# Nanobody design against a Burkholderiaceae TUDOR domain protein

A lysine one residue from the end of the target chain stands out at this site, where it shares a loop with a histidine and an arginine. The target is a hypervirulence associated TUDOR domain-containing protein from Burkholderiaceae, and the binder is a 120-residue nanobody.

Target sequence: MYRSEYPMSQLLKPGDRVGWNTPQGVTQGKVVRVISAHTTVEGRTVDASPSGPHYEVQSEKSGKHAIHRGEALHRIKN

Starting nanobody: QVQLQESGGGLVQAGGSLRLSCAASGSIFGIIETGWYRQAPGKQRELLASIWSDGFTIYADSVKDRFTISRDNAKNTVYLQINSLKPEDTAVYYCNSDVDLGNGNYKDYWGQGTQVTVSS

The predicted pose of the binder on its target:
Amino acid sequence: MYRSEYPMSQLLKPGDRVGWNTPQGVTQGKVVRVISAHTTVEGRTVDASPSGPHYEVQSEKSGKHAIHRGEALHRIKN
Amino acid sequence: QVQLQESGGGLVQAGGSLRLSCAASGSIFGIIETGWYRQAPGKQRELLASIWSDGFTIYADSVKDRFTISRDNAKNTVYLQINSLKPEDTAVYYCNSDVDLGNGNYKDYWGQGTQVTVSS
Repeated sequence: MYRSEYPMSQLLKPGDRVGWNTPQGVTQGKVVRVISAHTTVEGRTVDASPSGPHYEVQSEKSGKHAIHRGEALHRIKN
Repeated sequence: QVQLQESGGGLVQAGGSLRLSCAASGSIFGIIETGWYRQAPGKQRELLASIWSDGFTIYADSVKDRFTISRDNAKNTVYLQINSLKPEDTAVYYCNSDVDLGNGNYKDYWGQGTQVTVSS
């Protein structure tokens, strides 16, 4: 195995390029917001914490926003 | 510390195929992503494809119909299958592996490259 138990999650910031899976296939975009606390985004509750942040991302092709845990996002180097 | 060695390049006629290999050694358990890049004379280096430790892959639009990235964990090797080659694909092909050091800190390592030359 390439990867063992370090580290458990990626630390991302606004502006990072990221890729992720959607039902329509692989997409990519940018992190627009780090969510480190319980909040509501467009009527949906997001139960995040400093140790378990969520990320709002925006797709480059569709312009749509989504919220994902760090484990679902893959940082793309510039 | 990670060392990468590319192989599998060479001279091939247009329409042909090659499989490039990127063999990793050293502290390889920390690798989270490996990507293939190429650089032609006078051009900037460009990303072609990447594969993450969880199996996620991404491709440049220009090659996604012809190139396939894959990984053999038993051999610590990442492959790039490059099909339907055109003279425009002539370049030095490099692999790069990214190691996550924690807390948003990353370090990447480059191989020395393998030449692919496509004749018309």

All structures and binding outcomes here come from computation, not experiment. Numbering is sequential along each chain, with no antibody scheme. Every edit is to the nanobody, and each round builds on and is compared with the best design so far.

At the start, the nanobody's CDR2 lies against target His74 and the strand residues beside it, while CDR3 meets target Arg75 and Lys77.

Round 1. Phe56→Met with Tyr106→Phe is classed as strongly affinity-reducing in the prediction. Phe56, in CDR2, originally covers target Gly19, Trp20, Asn21, Val26 and His74, and Tyr106, in CDR3, rests on target Arg75. The variant has no reliable docked position. Losing a flat ring at 56 or a hydroxyl at 106 could be responsible, and both edits are dropped.

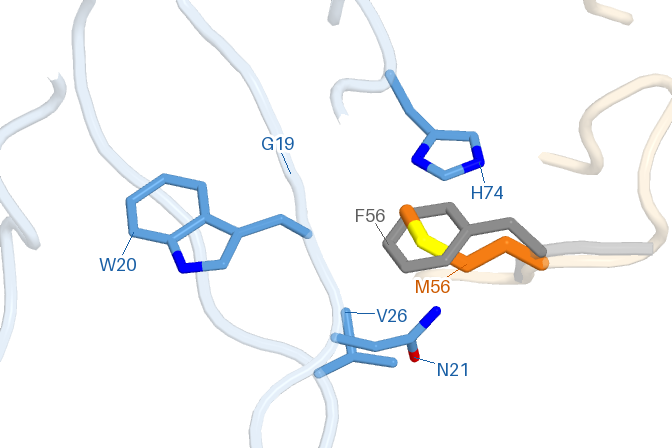
Phe56→Met beside target Gly19, Trp20, Asn21, Val26 and His74, with the old side chain gray, the new one orange and target residues blue. These views use one predicted model apiece and draw its polar contacts as dashes; a bond that most other predictions lack is treated as absent in the text.

Round 2. In the Asn103→Asp, Asp108→Asn variant, the predicted interaction is preserved. CDR3 position 103 gives up only a faint touch on target Leu11. Neutral Asn108 loses the salt bridge to target Lys77, but the pose shifts and the nanobody's Asp98 forms one instead, which may compensate. Neither edit is kept.

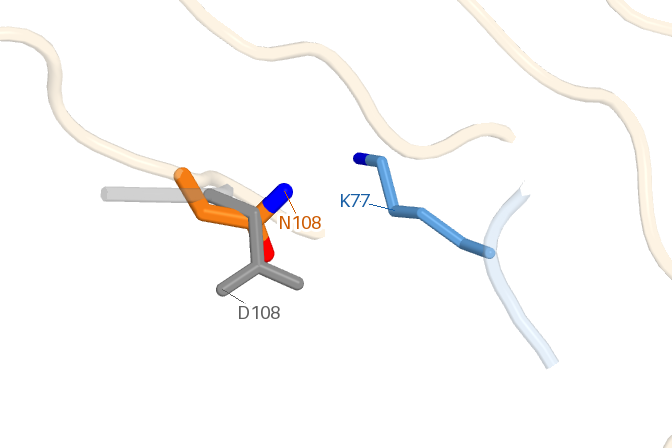
Asp108→Asn near target Lys77, with the old binder laid onto the new pose.

Round 3. Ser53→Arg with Phe56→Asn makes predicted binding much weaker. Ser53, in CDR2, sits against target Arg3, so an arginine there could bring like charges together. Asparagine also replaces the broad ring at 56 with a small polar group. The model cannot place the variant with confidence, and the pair is discarded.

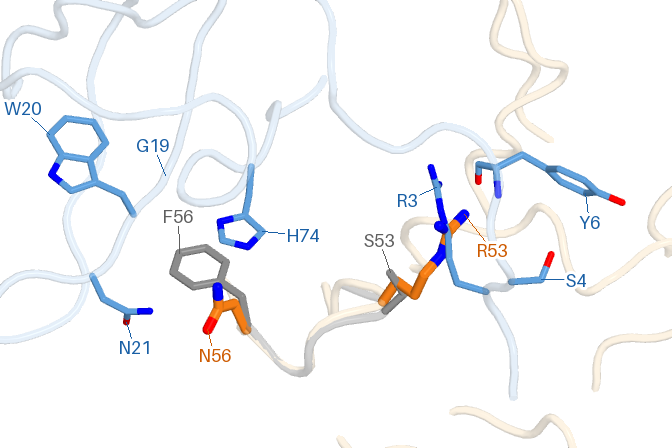
Phe56→Asn and Ser53→Arg laid onto the earlier pose, near target Arg3, Trp20, Asn21 and His74.

Round 4. Following Asp54→Asn and Tyr106→Arg, the target is expected to be bound far worse than by the best design so far. Asp54, in CDR2, hydrogen-bonds to target His74, and Tyr106 leans on target Arg75. Removing an acid and adding a base plausibly suits this positive loop poorly. No dependable pose emerges, and neither edit stays.

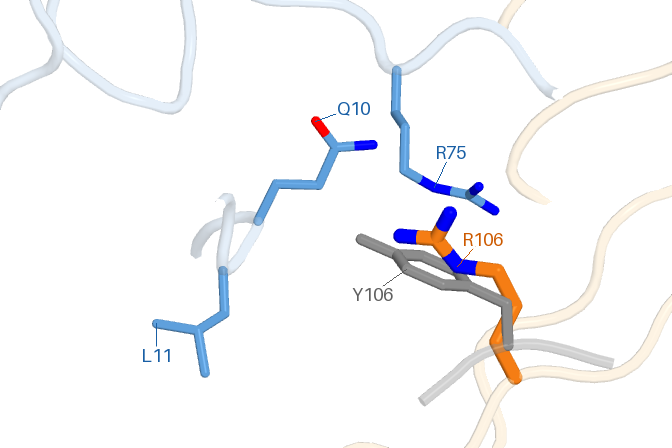
Tyr106→Arg laid onto the earlier pose, near target Gln10, Leu11 and Arg75.

Round 5. The Ile58→Trp variant is predicted to bind more strongly than the best design so far. Isoleucine at this CDR2 position only rests against target Gln28. Tryptophan, larger and equipped with a ring NH, hydrogen-bonds to Gln28 and reaches target Ile76. The pose shifts too, bringing the nanobody's Trp52 against target Arg75 and its Asp98 into a salt bridge with target Lys77. Trp58 is carried forward.

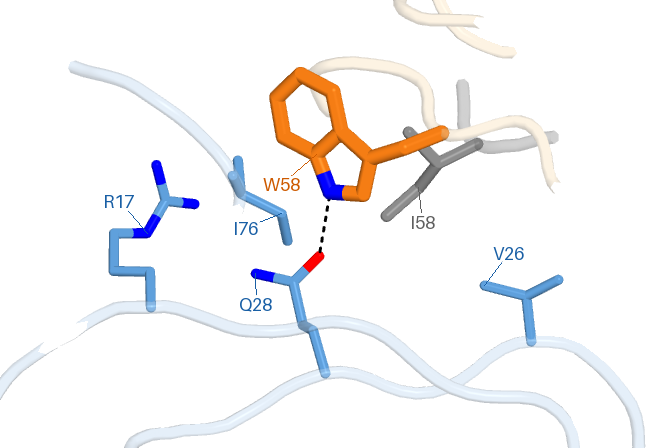
Ile58→Trp among target Arg17, Val26, Gln28 and Ile76.

Round 6. Asp54→Gly with Asp108→Tyr is classed as sharply affinity-reducing in the model. Glycine has no side chain to hydrogen-bond with target His74, and tyrosine adds bulk where Asp108 now only grazes target Lys77. Two acids vanish from a surface facing basic residues, which may be why no convincing complex forms. Both edits are dropped.

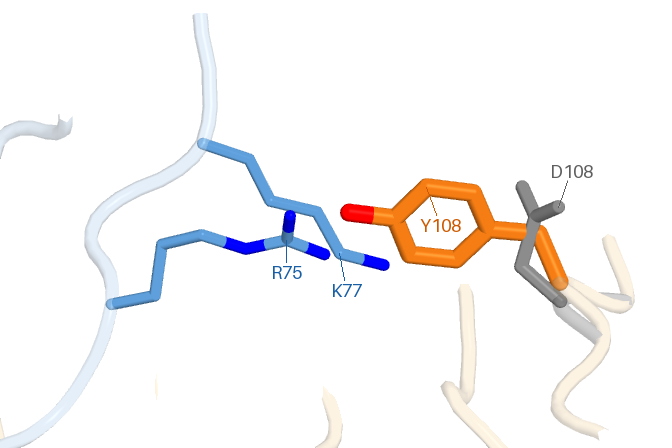
Asp108→Tyr laid onto the earlier pose, near target Arg75 and Lys77.

Round 7. In the Phe56→Leu variant, the computed interaction is greatly weakened. With this edit alone, the contacts with target Gly19, Trp20, Asn21, Val26 and His74 give way to an uncertain pose. Leucine is still hydrophobic, so the patch probably needs a flat ring, which can lie close over a glycine. Phe56 stays.

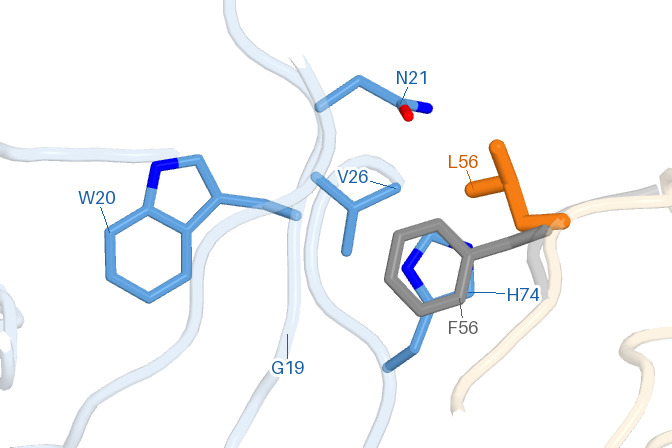
Phe56→Leu laid onto the earlier pose, against target Gly19, Trp20, Asn21, Val26 and His74.

Round 8. Glu33→Lys makes modelled binding much weaker. Glu33, in CDR1, only brushes target Lys77, yet reversing its charge leaves the nanobody without a reliable placement. Charges act at a distance, so repulsion from Lys77 is a reasonable explanation. The edit is rejected.

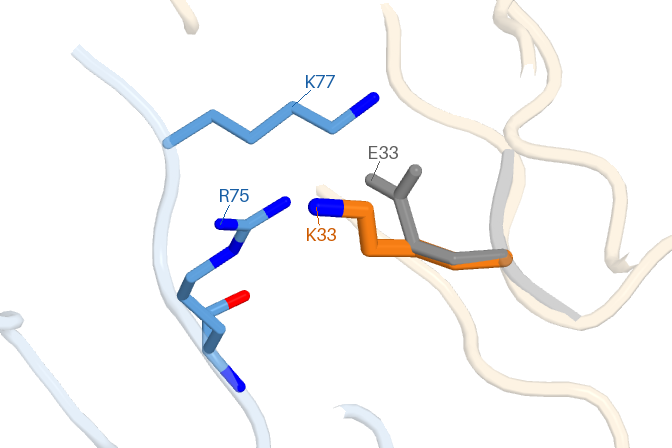
Glu33→Lys laid onto the earlier pose, near target Arg75 and Lys77.

Round 9. After Glu33→Asp and Thr57→Ile, the target is predicted to be bound far less well. Glu33 lies at the edge of target Lys77, and Thr57, in CDR2, at the edge of target Val26. The variant finds no trustworthy pose despite keeping the negative charge. Glutamate's extra reach may matter, though the edit at 57 is not ruled out. Neither is kept.

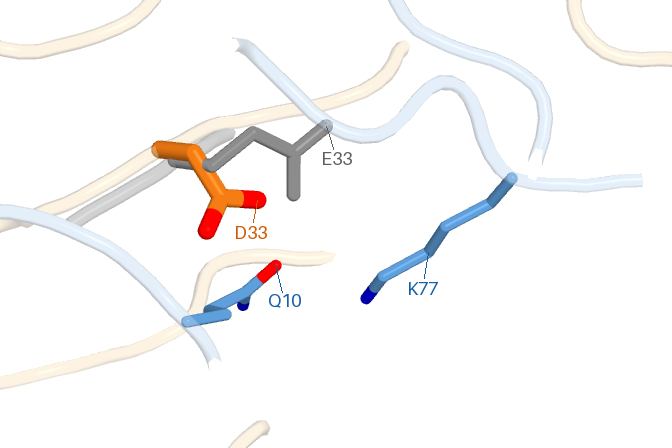
Glu33→Asp laid onto the earlier pose, near target Gln10 and Lys77.

Round 10. The Phe29→Val, Thr57→Phe variant is expected to bind about as strongly as the best design so far. CDR1 position 29 has no lasting target contact either way, and position 57 still only skims target Val26. In a shifted pose, the nanobody's Ile32 gains target Tyr6 and Pro7, and its Trp52 gains Met8. Meanwhile its Phe56 leaves target Asn21 and its Asn96 loses a hydrogen bond to Lys77. These changes seem to cancel, and the edits are set aside.

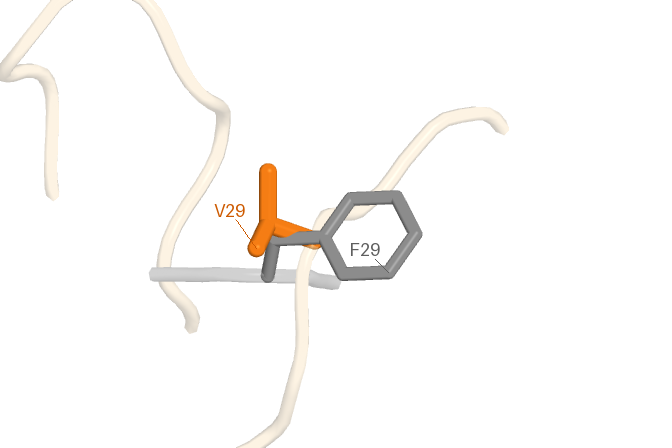
Phe29→Val with the old binder laid onto the new pose and no target residue close enough to draw.

Round 11. Thr57→Ile with Asp98→Pro is classed as affinity-reducing in the prediction. Position 57 remains marginal to target Val26. Asp98, in CDR3, has a hydrogen bond to target Gln10 and a salt bridge to Lys77, and proline makes neither. The pose moves, and the nanobody's Asn96 also lets go of Lys77. The lost acid is the likelier cause, and both edits are dropped. Since a pose survives with Ile57, suspicion for round 9 leans toward Asp33.

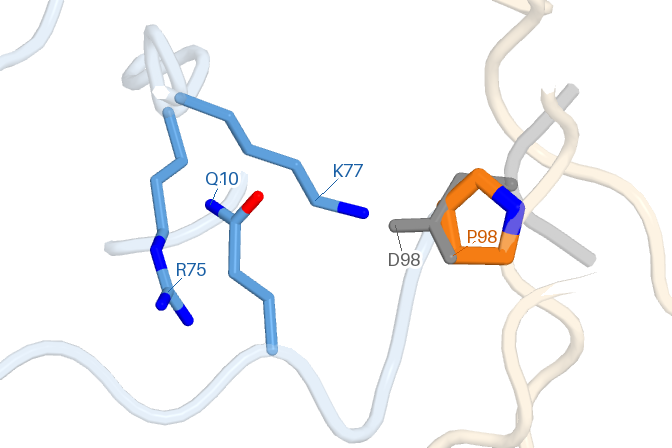
Asp98→Pro near target Gln10, Arg75 and Lys77.

Round 12. In the Ile32→His, Phe56→Ala variant, the predicted interaction is severely weakened. Ile32, in CDR1, sits against target Gln10, and alanine removes the ring covering the target's Gly19 patch. No credible pose remains. Round 7 suggests that losing the ring would be enough, so little is learned about histidine. The pair is discarded.

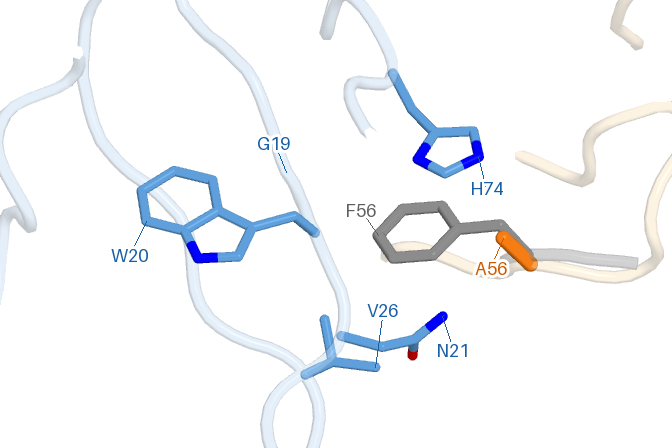
Phe56→Ala laid onto the earlier pose, facing target Gly19, Trp20, Asn21, Val26 and His74.

Round 13. Trp52→Phe with Phe56→Ser makes computed binding much weaker. Trp52, in CDR2, lies against target His74 and Arg75, and phenylalanine is a smaller aromatic. Serine at 56 is too small to cover the Gly19 patch. The pose again becomes uncertain, as with every other replacement of Phe56, so the edit at 52 cannot be judged separately. Neither is carried forward.

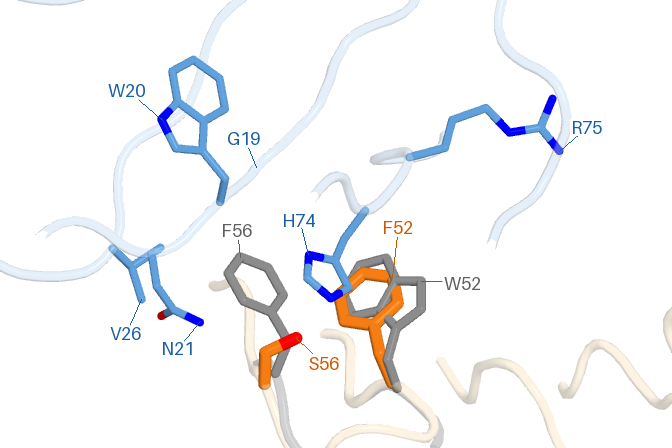
Phe56→Ser and Trp52→Phe laid onto the earlier pose, near target Gly19, Trp20, Val26, His74 and Arg75.

Round 14. Following Asp98→Glu and Gly104→Arg, the target is expected to be bound better than by the best design so far. Glu98 retains the hydrogen bond to target Gln10 and the salt bridge to Lys77, perhaps reaching them more comfortably with its longer chain. CDR3 position 104 has no consistent target contact before or after. The contacts do not show which edit helps, and both are kept.

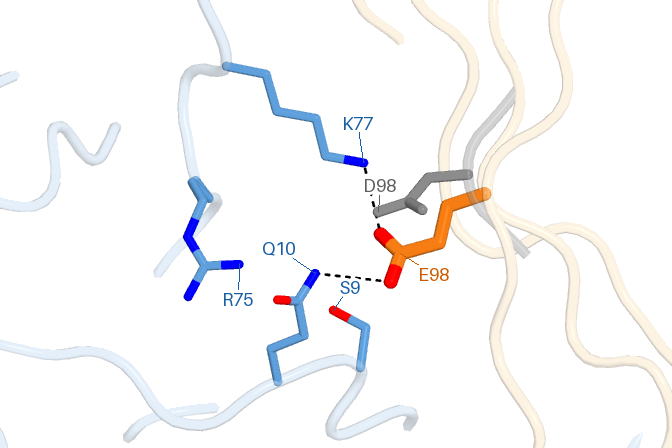
Asp98→Glu among target Ser9, Gln10, Arg75 and Lys77.

Round 15. The Ile32→Ser variant is predicted to bind less strongly than the best design so far. Neither side chain holds a stable target contact in this design, so the effect looks indirect. The nanobody's Trp52 leaves target Arg75 and its Glu98 loses the hydrogen bond to Gln10, although Glu98 settles against Lys77 and Asp100 gains a hydrogen bond to target Ser9. Isoleucine may help position the neighboring loops, and it stays.

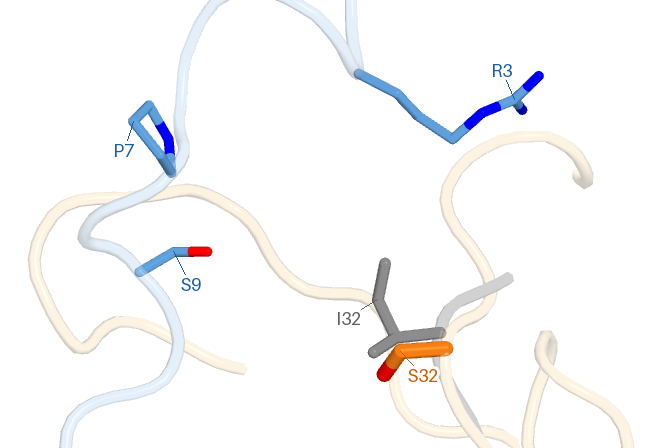
Ile32→Ser near target Arg3, Pro7 and Ser9.

Round 16. Glu98→Ile is classed as strongly affinity-reducing in the model. A hydrocarbon side chain can supply neither the hydrogen bond to target Gln10 nor the salt bridge to Lys77, and the variant cannot be docked reliably. Together with round 11, this points to a need for an acid here. Glu98 stays.

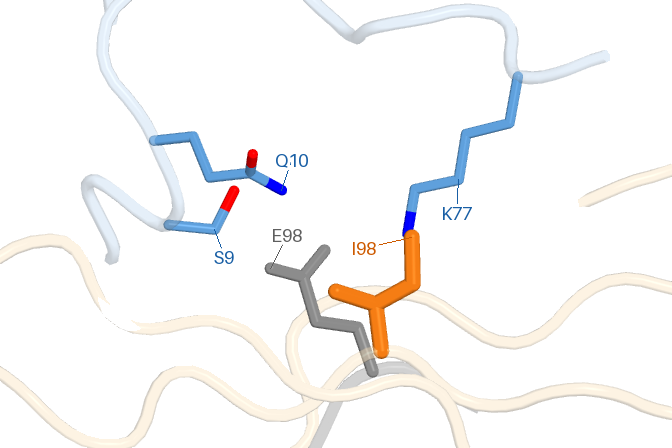
Glu98→Ile laid onto the earlier pose, near target Ser9, Gln10 and Lys77.

Round 17. In the Trp52→Phe, Thr57→Leu variant, the predicted interaction is strengthened. Phe52 keeps the contact with target His74 but gives up Arg75, while Leu57, like threonine, hardly meets target Val26. These contacts do not explain the gain, and neither edit can be credited alone. Both are carried forward.

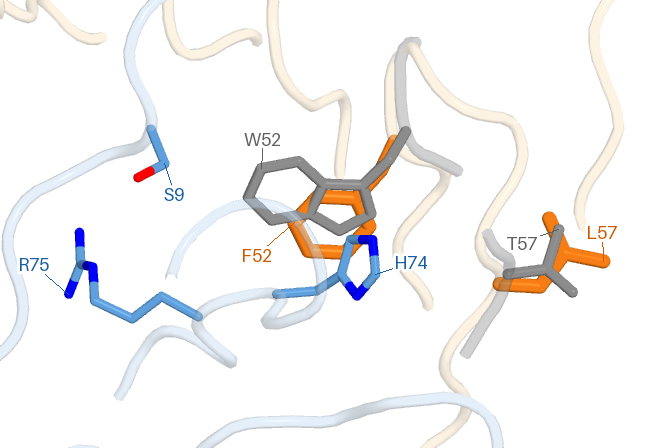
Trp52→Phe and Thr57→Leu, with target Ser9, His74 and Arg75.

Round 18. Trp58→Leu with Asn103→Gly makes predicted binding weaker. Leucine still touches target Gln28 and Ile76 but cannot hydrogen-bond to Gln28. Gly103 loses a faint contact with target Met8, and framework Leu47 comes away from target Lys77. The result fits the value of tryptophan seen in round 5, though the glycine may contribute. Neither edit is kept.

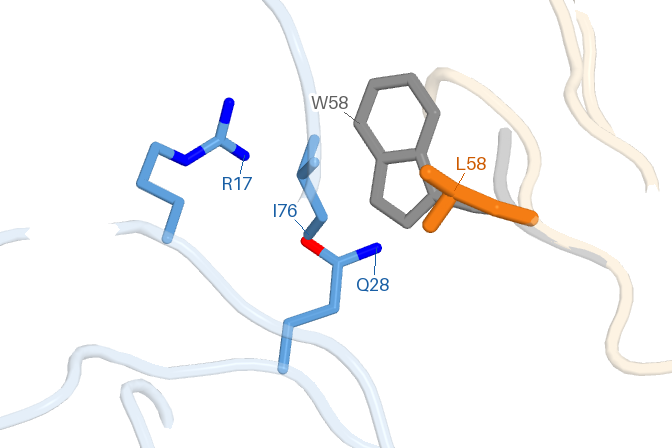
Trp58→Leu near target Arg17, Gln28 and Ile76.

The best design overall comes from round 17 and carries Trp52→Phe, Thr57→Leu, Ile58→Trp, Asp98→Glu and Gly104→Arg. It is predicted to bind far better than the starting nanobody, with a confidently modelled interface.

Final nanobody: QVQLQESGGGLVQAGGSLRLSCAASGSIFGIIETGWYRQAPGKQRELLASIFSDGFLWYADSVKDRFTISRDNAKNTVYLQINSLKPEDTAVYYCNSEVDLGNRNYKDYWGQGTQVTVSS

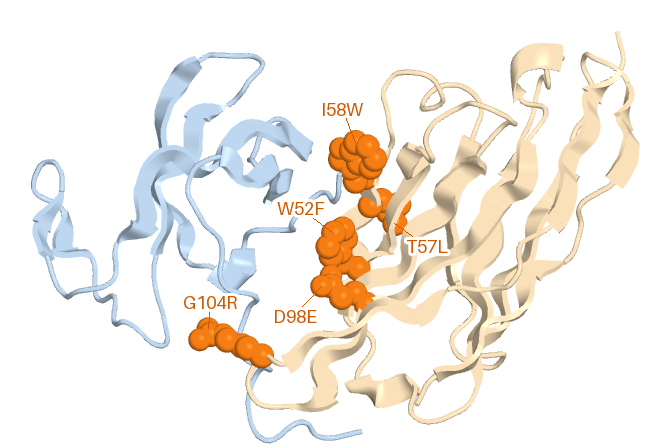
The whole final complex, with the target pale blue, the binder pale orange and side chains that differ from the start as orange spheres.

The predictions favor a binder with aromatic rings in CDR2 and acids facing the target's basic loop. Phe56 covers the target patch around Gly19, and no replacement tried there gives a reliable pose. Trp58 combines a hydrogen bond to target Gln28 with packing on Ile76. Phe52 and Asp54 hold target His74, while position 57 accommodates several side chains.

In the final model, target Lys77 forms salt bridges with the nanobody's Glu33, Glu98 and Asp108, hydrogen-bonds to its Asn96 and rests on its Leu47. Glu98 also engages target Gln10 and Arg75, and Tyr106 lies against Gln10. Arg104, without a firm contact when introduced, here lies on target Met8 and Leu11 and hydrogen-bonds to the backbone of Ser9 and Ser51, although its own contribution is never isolated.

The predictions disfavor a non-aromatic residue at nanobody position 56, a nonpolar one at 98, a positive charge at 33 and serine at 32. Asp54 and Tyr106 are also safest left alone, though the evidence for them comes only from paired edits.